# Minibinder swaps against an Arabidopsis NYN domain-containing protein

Target, an Arabidopsis NYN domain-containing protein: MAFEPENLMKASTEVFWYIDDCKVPDDIRPFYAVDNIKSALNKNGYCGRLTITVYGDYESQKNTFKVLRYAGVDIVNRPAGNKDERVAEIIVDVFSWAMNRLGESNLMIISEDFSGVSAFVRAIQKLHYARRCNILLAQPQFASGPILNVIGNQWLWTSLAAGGDPEPKSRYRSPLT

Starting binder: MLDEEERRGLYRLVRRAVRMARDGASRSSIVRFLESFRNSDFSSLFPLLLDFIFDFHDVFSRQRRR

Predicted structure:
């Protein structure tokens, strides 16, 4: 499914940040990480309303969460869990959000690389095809496999947190169309 | 557009359905669970939710069989 670029520029962007998978890098202050995410999205054409929600264990990172809240990030306290629980939690979070909207949206998931987890891949495919979500990923390593057919862009998490550029698409995309 | 209380209700319902699918509940059990909320403000979303959940259920069933 191809999205019209003008529609993506106006569409809202919802960022789901699972911080226990993707912590603020040690050399970046949390407040600037938020500005860097906003800047990276804007300069890549995602210019609509932006909402960032961070999910993670509040008690183990109180000071970071206080700074993120000050920076305008919505906070959801979620006990640290194993990766299987994280995948299920992500699916619940994004499905419940997607059920309540109409039209095209940009949906960014900042998490561990779950591109090898069948449940995650299927959920992303359903969001893309059935709810017209333009999927953006940010992970500690680039996603691979079938999920690449349905994402619009991806970043290494450390690049996004520094305001950097996404993976160049032309390098690895053409054989799949 | 759902208000805050309705959104929380939808979240809990989606969470329960996803966990039922993950835990191996039958498709008919999930349908009956959703039908118990027929009078909710978000019951018009149930066909879409079932479509999502049943794809997910199939994936978990395959994983459970290894």
């Amino acid at each position: 499914m191809a999205f019209e670029p003008e529609n993506l520029m106006k569409a809202s962007t919802e960022v789901f940040w699972y911080i226990d998978d993707c912590k603020v890098p040690d050399d970046i202050r949390p407040f600037y990480a938020v500005d860097n995410i906003k800047s990276a999205l804007n300069k890549n054409g995602y210019c609509g309303r932006l909402t960032i929600t961070v999910y993670g264990d509040y008690e183990s990172q109180k000071n970071t969460f206080k700074v993120l809240r000050y920076a305008g990030v919505d906070i959801v306290n979620r006990p640290a869990g194993n990766k299987d629980e994280r995948v299920a939690e992500i699916i619940v979070d994004v499905f419940s959000w997607a059920m309540n909207r109409l039209g095209e949206s940009n949906l960014m998931i900042i998490s561990e690389d779950f591109s090898g987890v069948s449940a995650f891949v299927r959920a992303i495919q359903k969001l893309h095809y059935a709810r017209r979500c333009n999927i953006l990923l940010a992970q500690p390593q680039f996603a691979s496999g079938p999920i690449l057919n349905v994402i619009g862009n991806q970043w290494l998490w450390t690049s996004l947190a520094a305001g950097g550029d996404p993976e160049p698409k032309s390098r690895y995309r053409s054989p799949l169309t | 557009m759902l208000d805050e209380e309705e959104r929380r209700g939808l979240y809990r319902l989606v969470r329960r359905a996803v966990r039922m699918a993950r835990d191996g509940a039958s498709r008919s059990s999930i349908v009956r669970f959703l039908e118990s909320f027929r009078n909710s403000d978000f019951s018009s979303l149930f066909p879409l939710l079932l479509d999502f959940i049943f794809d997910f259920h199939d994936v978990f069933s395959r994983q459970r069989r290894r």

All structures and binding outcomes here were computed predictions, not assay results.

## V to L at position 14, V to Y at position 59

In this variant, predicted binding was stronger than in the starting design. Binder L14, in helix 1, kept valine's contacts with target V92 and S96. In helix 3, Y59 left target S118, kept A119, reached V117 and hydrogen-bonded to D84. Tyrosine's reach and hydroxyl plausibly helped, although neither swap was tested alone. Both were carried forward as the parent sequence.

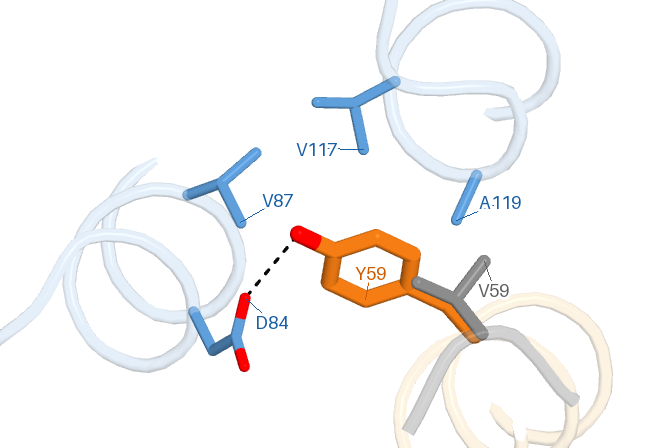
V to Y at position 59, old side chain gray and new orange, with target D84, V87, V117 and A119 in blue. In every panel, a dashed line is a polar contact in that particular model; the discussion ignores those that don't recur across predictions.

## D to E at position 51, Y to R at position 59

Carrying these helix 3 swaps, the binder was predicted to bind far worse than the parent sequence. E51 lost the salt bridge to target K126 despite keeping its charge. R59 paired with target D84 but gave up tyrosine's packing. The pose shifted, and the binder's N-terminus lost target N100 and L102.

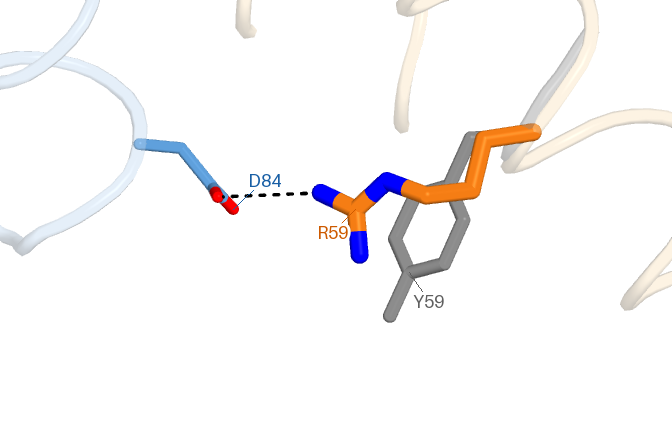
Y to R at position 59, with target D84.

## L to F at position 2, R to Q at position 7

With these swaps introduced, predicted binding improved. F2, in the N-terminal loop, kept the backbone hydrogen bond to target N100 and added packing against M99. Where R7 had only grazed target S96 and W97, Q7 hydrogen-bonded to N100 and the S96 backbone. The ring, the shorter amide or both may have secured this end of the binder. This variant became the parent sequence.

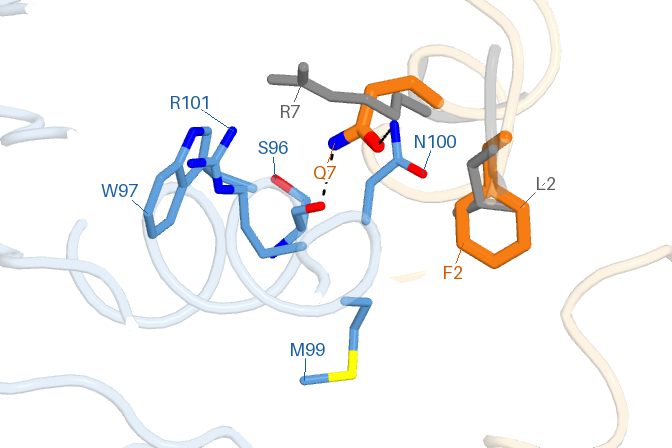
L to F at position 2 and R to Q at position 7, with target S96, M99 and N100.

## L to I at position 13, F to R at position 42

These swaps reduced predicted binding relative to the parent sequence. Position 13 made no lasting target contact with either residue. Loop residue R42 gained a hydrogen bond to target N100, but binder F2 lost its own, and Q7 lost its bond to target S96. Arginine may have disturbed that network.

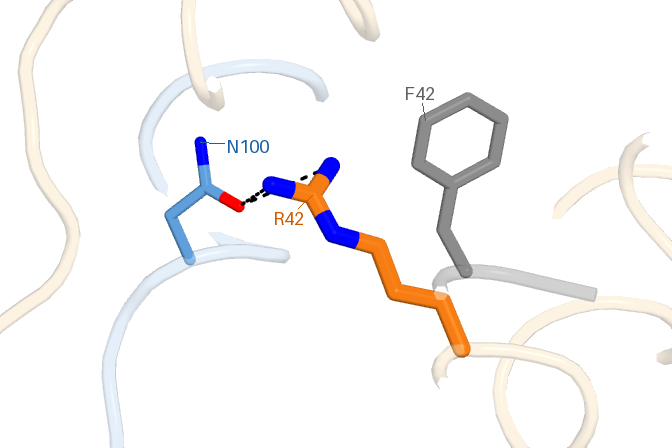
F to R at position 42, with target N100.

## L to Y at position 14, L to S at position 48

This pair left the binder's predicted hold far looser. Y14 kept target V92 and F95 but lost S96. Binder L48 had spanned target M99, K126, A130 and R131, whereas serine only brushed M99, probably too small and polar to cover that patch.

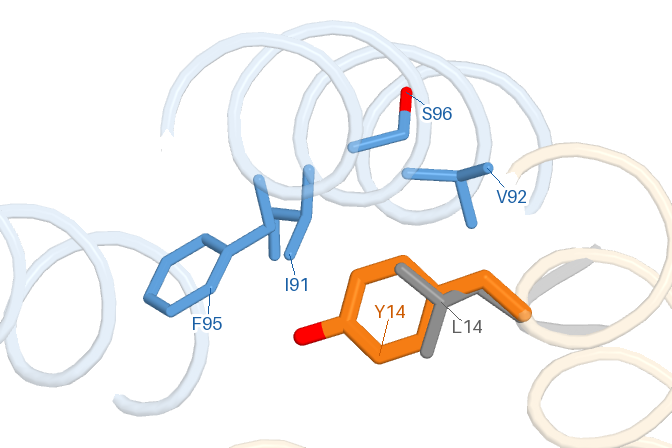
L to Y at position 14, with target V92, F95 and S96.

## L to F at position 10, Y to H at position 11

In this variant, modelled binding was weaker than in the parent sequence. Both helix 1 positions kept their packing, while H11 hydrogen-bonded to target D93 instead of R78. Binder F2 and L49 lost target M99, possibly crowded by the bulkier F10.

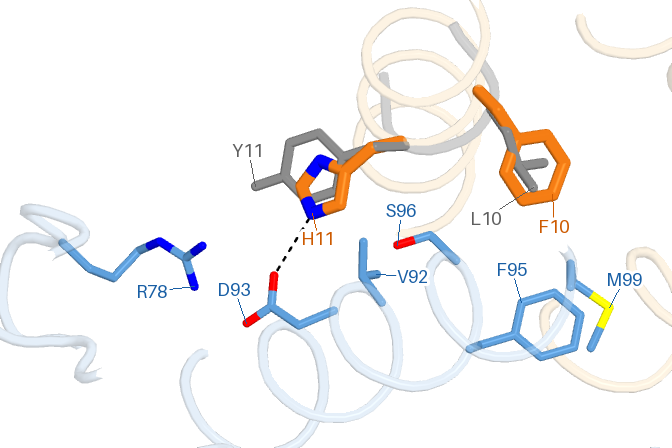
L to F at position 10 and Y to H at position 11, with target R78, D93, S96 and M99.

## L to D at position 45, F to V at position 56

Carrying D45 and V56, the binder was expected to bind like the parent sequence, which was retained. D45 stayed against target M99 and added a salt bridge to R131. V56 surrendered most of the ring's packing against target V87, A88, I91 and A119. Gain and loss may have cancelled.

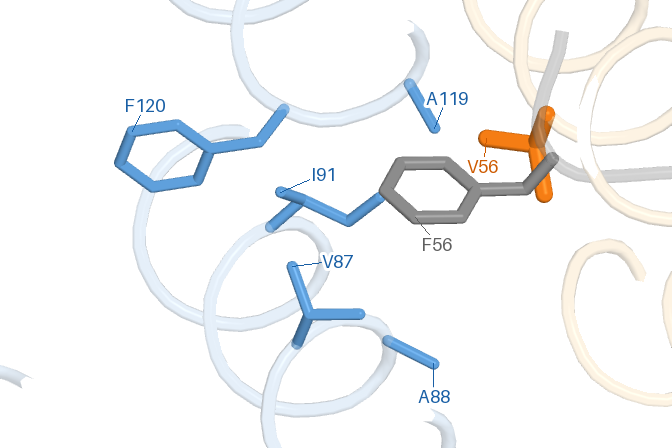
F to V at position 56, with target V87, A88, I91 and A119.

## L to Y at position 49, R to G at position 62

Once these swaps entered helix 3, predicted binding weakened. Y49 still met target M99, but binder F2 no longer did. G62 lost only a glancing contact with target S118, though glycine may also have destabilized the helix.

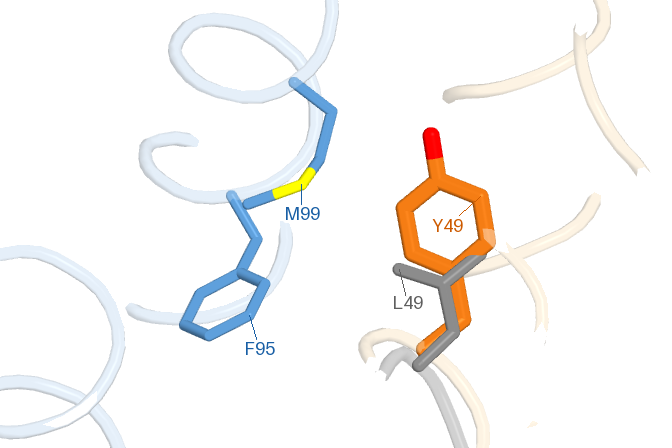
L to Y at position 49, with target F95 and M99.

## L to F at position 10, D to S at position 51

The computed effect of this variant was to reduce binding. S51 replaced the salt bridge to target K126 with a hydrogen bond, giving up charge pairing. F10 kept target S96 and M99, but binder F2 and L49 again lost M99, consistent with crowding.

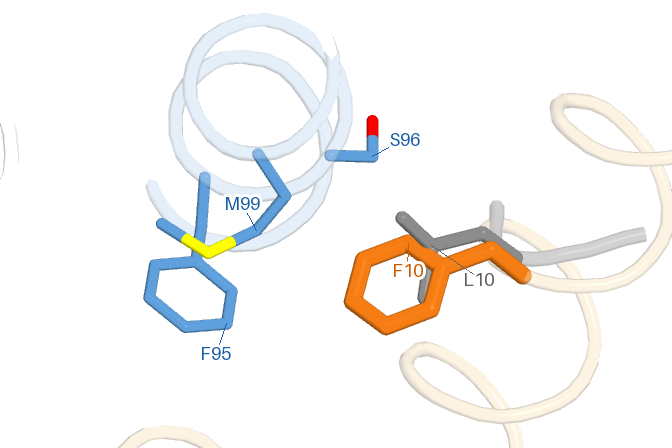
L to F at position 10, with target F95, S96 and M99.

## L to I at position 14, D to Q at position 55

These swaps left the modelled grip much looser than that of the parent sequence. I14 lost target F95, perhaps because it branches closer to the backbone. Neutral Q55 still lay against target R122 but lacked aspartate's salt bridges to R122 and K126.

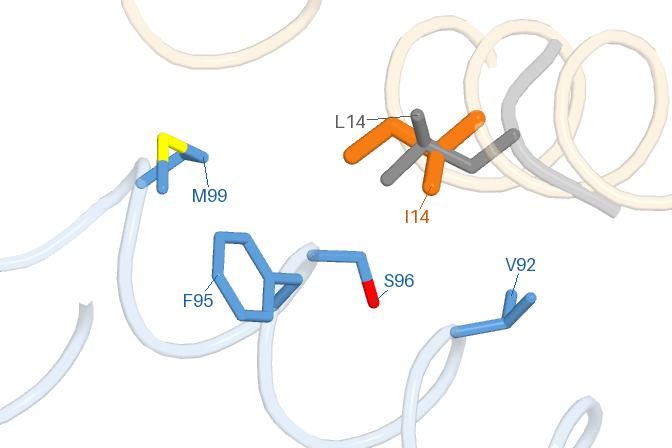
L to I at position 14, with target V92, F95 and S96.

## L to A at position 10, F to M at position 52

In this variant, predicted binding was about as strong as in the parent sequence. Flexible, nonpolar M52 preserved the ring's contacts with target I91, F95 and K126. A10 lost target S96 and scarcely reached M99, where new packing from binder F42 may have compensated. Neither swap was kept.

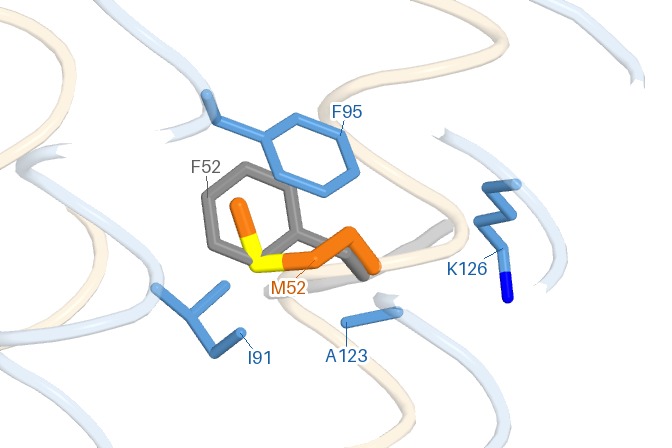
F to M at position 52, with target I91, F95 and K126.

## F to V at position 2, F to I at position 56

Carrying V2 and I56, the binder was predicted to bind far worse. V2 held target N100 but lost M99, and I56 only skimmed target I91 and A119. Similar losses at position 56 had been tolerated alongside D45, so that ring's removal could not be assigned the whole cost.

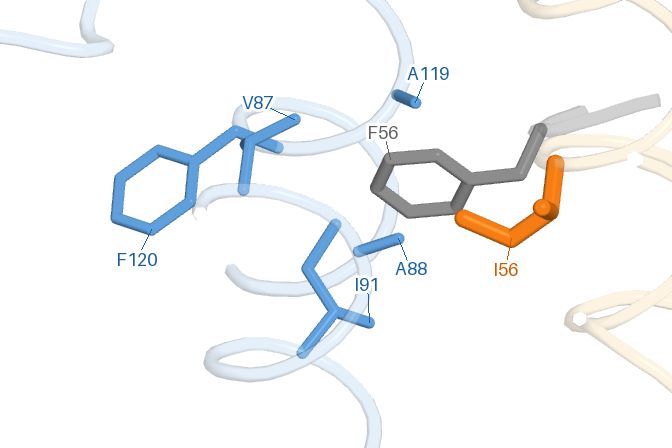
F to I at position 56, with target V87, A88, I91 and A119.

## M to Y at position 1, D to Y at position 51

With these tyrosines introduced, predicted binding weakened sharply. Y1 kept target L102 but lost N100. Y51 hardly reached target K126, and the missing salt bridge probably contributed, as with the other swaps there.

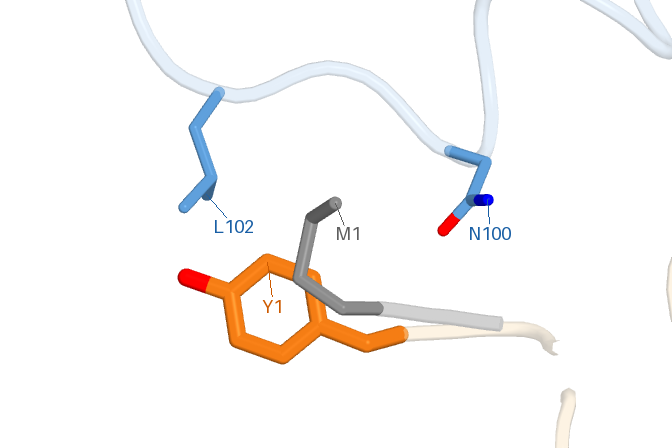
M to Y at position 1, with target N100 and L102.

## F to P at position 56, Y to E at position 59

This variant greatly reduced predicted binding. It could not be placed reliably on the target, so contacts offered no explanation. Proline may have disrupted helix 3, and glutamate may have been repelled by target D84.

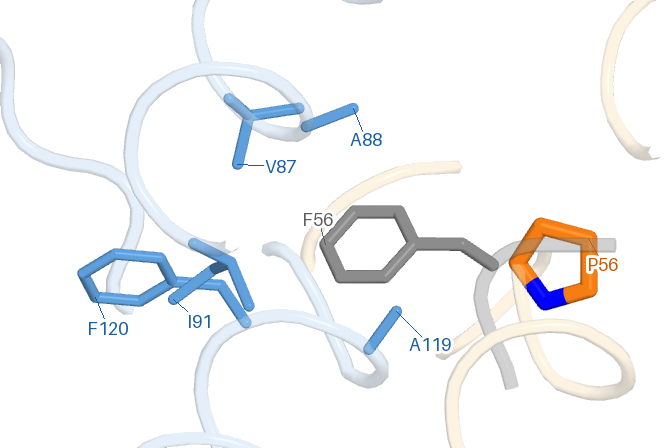
F to P at position 56, overlaid on the parent's pose, with target V87, A88, I91 and A119.

## V to K at position 18, L to I at position 45

These swaps left the predicted hold far looser. K18, in helix 1, kept target V92 and added A88 and a salt bridge to E89, while I45 kept target M99. Those contacts did not explain the drop, though losses along helix 3, including binder L49 against target M99, may have mattered.

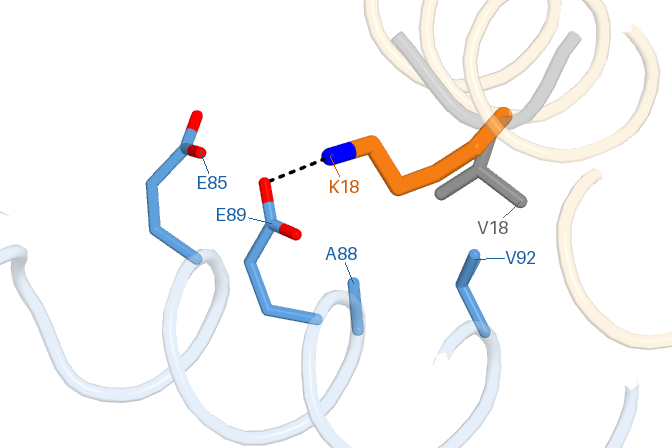
V to K at position 18, with target A88, E89 and V92.

## F to W at position 2, L to Q at position 14

In this variant, computed binding was weaker than in the parent sequence. W2 reproduced phenylalanine's contacts. Q14 kept target V92 but lost F95 and S96, suggesting that an amide suited this largely nonpolar patch poorly. Binder D51 also lost its salt bridge to target K126.

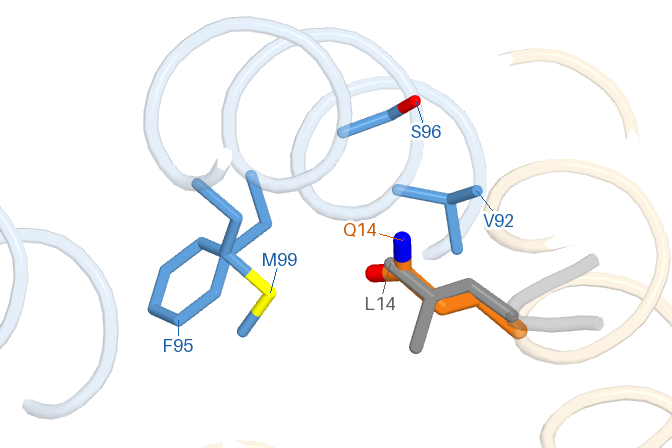
L to Q at position 14, with target V92, F95 and S96.

## L to W at position 49, F to L at position 60

Carrying W49 and L60, the binder was expected to bind much worse. Despite its size, W49 only grazed target F95 and M99. L60 kept target D84, but binder F56 lost target V87 and I91, so helix 3 may have sat less snugly.

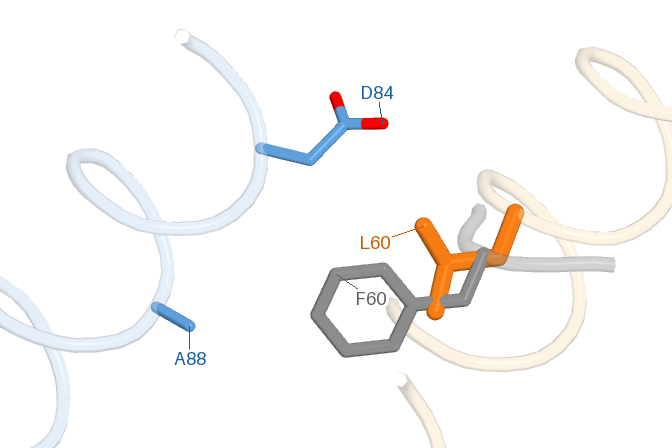
F to L at position 60, with target D84 and A88.

## L to N at position 48, F to Y at position 60

With these swaps in place, predicted binding fell steeply. Polar N48 lost all of leucine's packing against target M99, K126, A130 and R131, much as serine had. Where F60 had rested against target D84, Y60 made only marginal contact with D84 and A88.

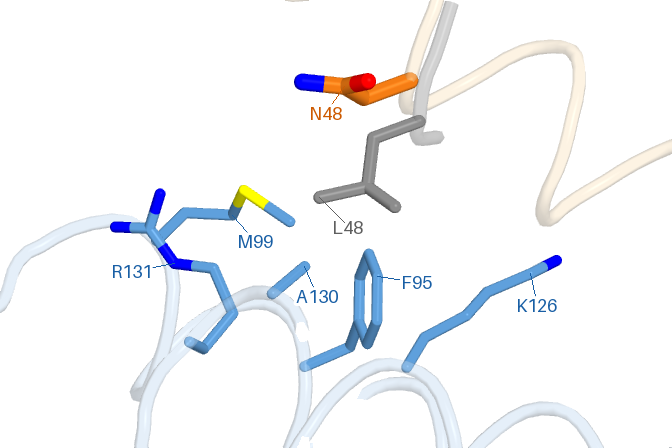
L to N at position 48, with target M99, K126, A130 and R131.

## The resulting design and what the predictions favored

The best design combined L to F at position 2, R to Q at position 7, V to L at position 14 and V to Y at position 59. It had a confidently modelled interface and was predicted to bind far better than the start.

Final sequence: MFDEEEQRGLYRLLRRAVRMARDGASRSSIVRFLESFRNSDFSSLFPLLLDFIFDFHDYFSRQRRR

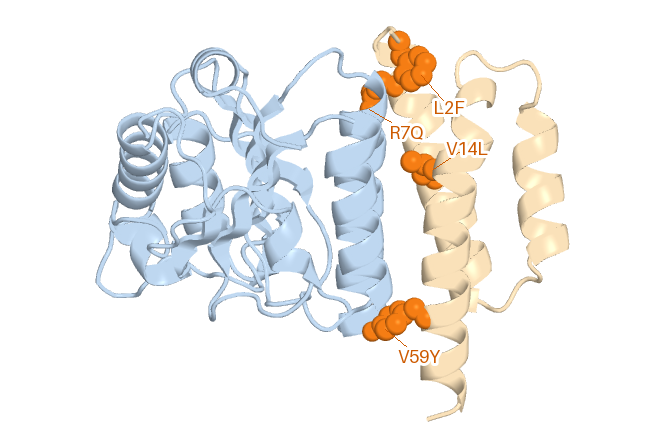
The final complex, target pale blue and binder pale orange, with changed side chains as orange spheres.

Because swaps came in pairs, preferences at single positions remained inferences. The predictions favored nonpolar cover over target V92, F95 and M99, particularly from leucines at binder positions 14, 48 and 49. They favored aspartates at positions 51 and 55, facing the target's basic K126 and R122. At the ends of the interface, they favored an aromatic ring at position 2 and glutamine at 7 near target N100, and tyrosine at 59 beside target D84.

Binder A10 with M52, and D45 with V56, were tolerated without predicted gain. Otherwise, the predictions favored keeping phenylalanine at 56 and 60, and avoiding small polar residues at 48, aromatic bulk at 10, 14 and 49, charge at 59, and proline or glycine in helix 3. A new salt bridge or hydrogen bond did not ensure better predicted binding when established contacts were lost.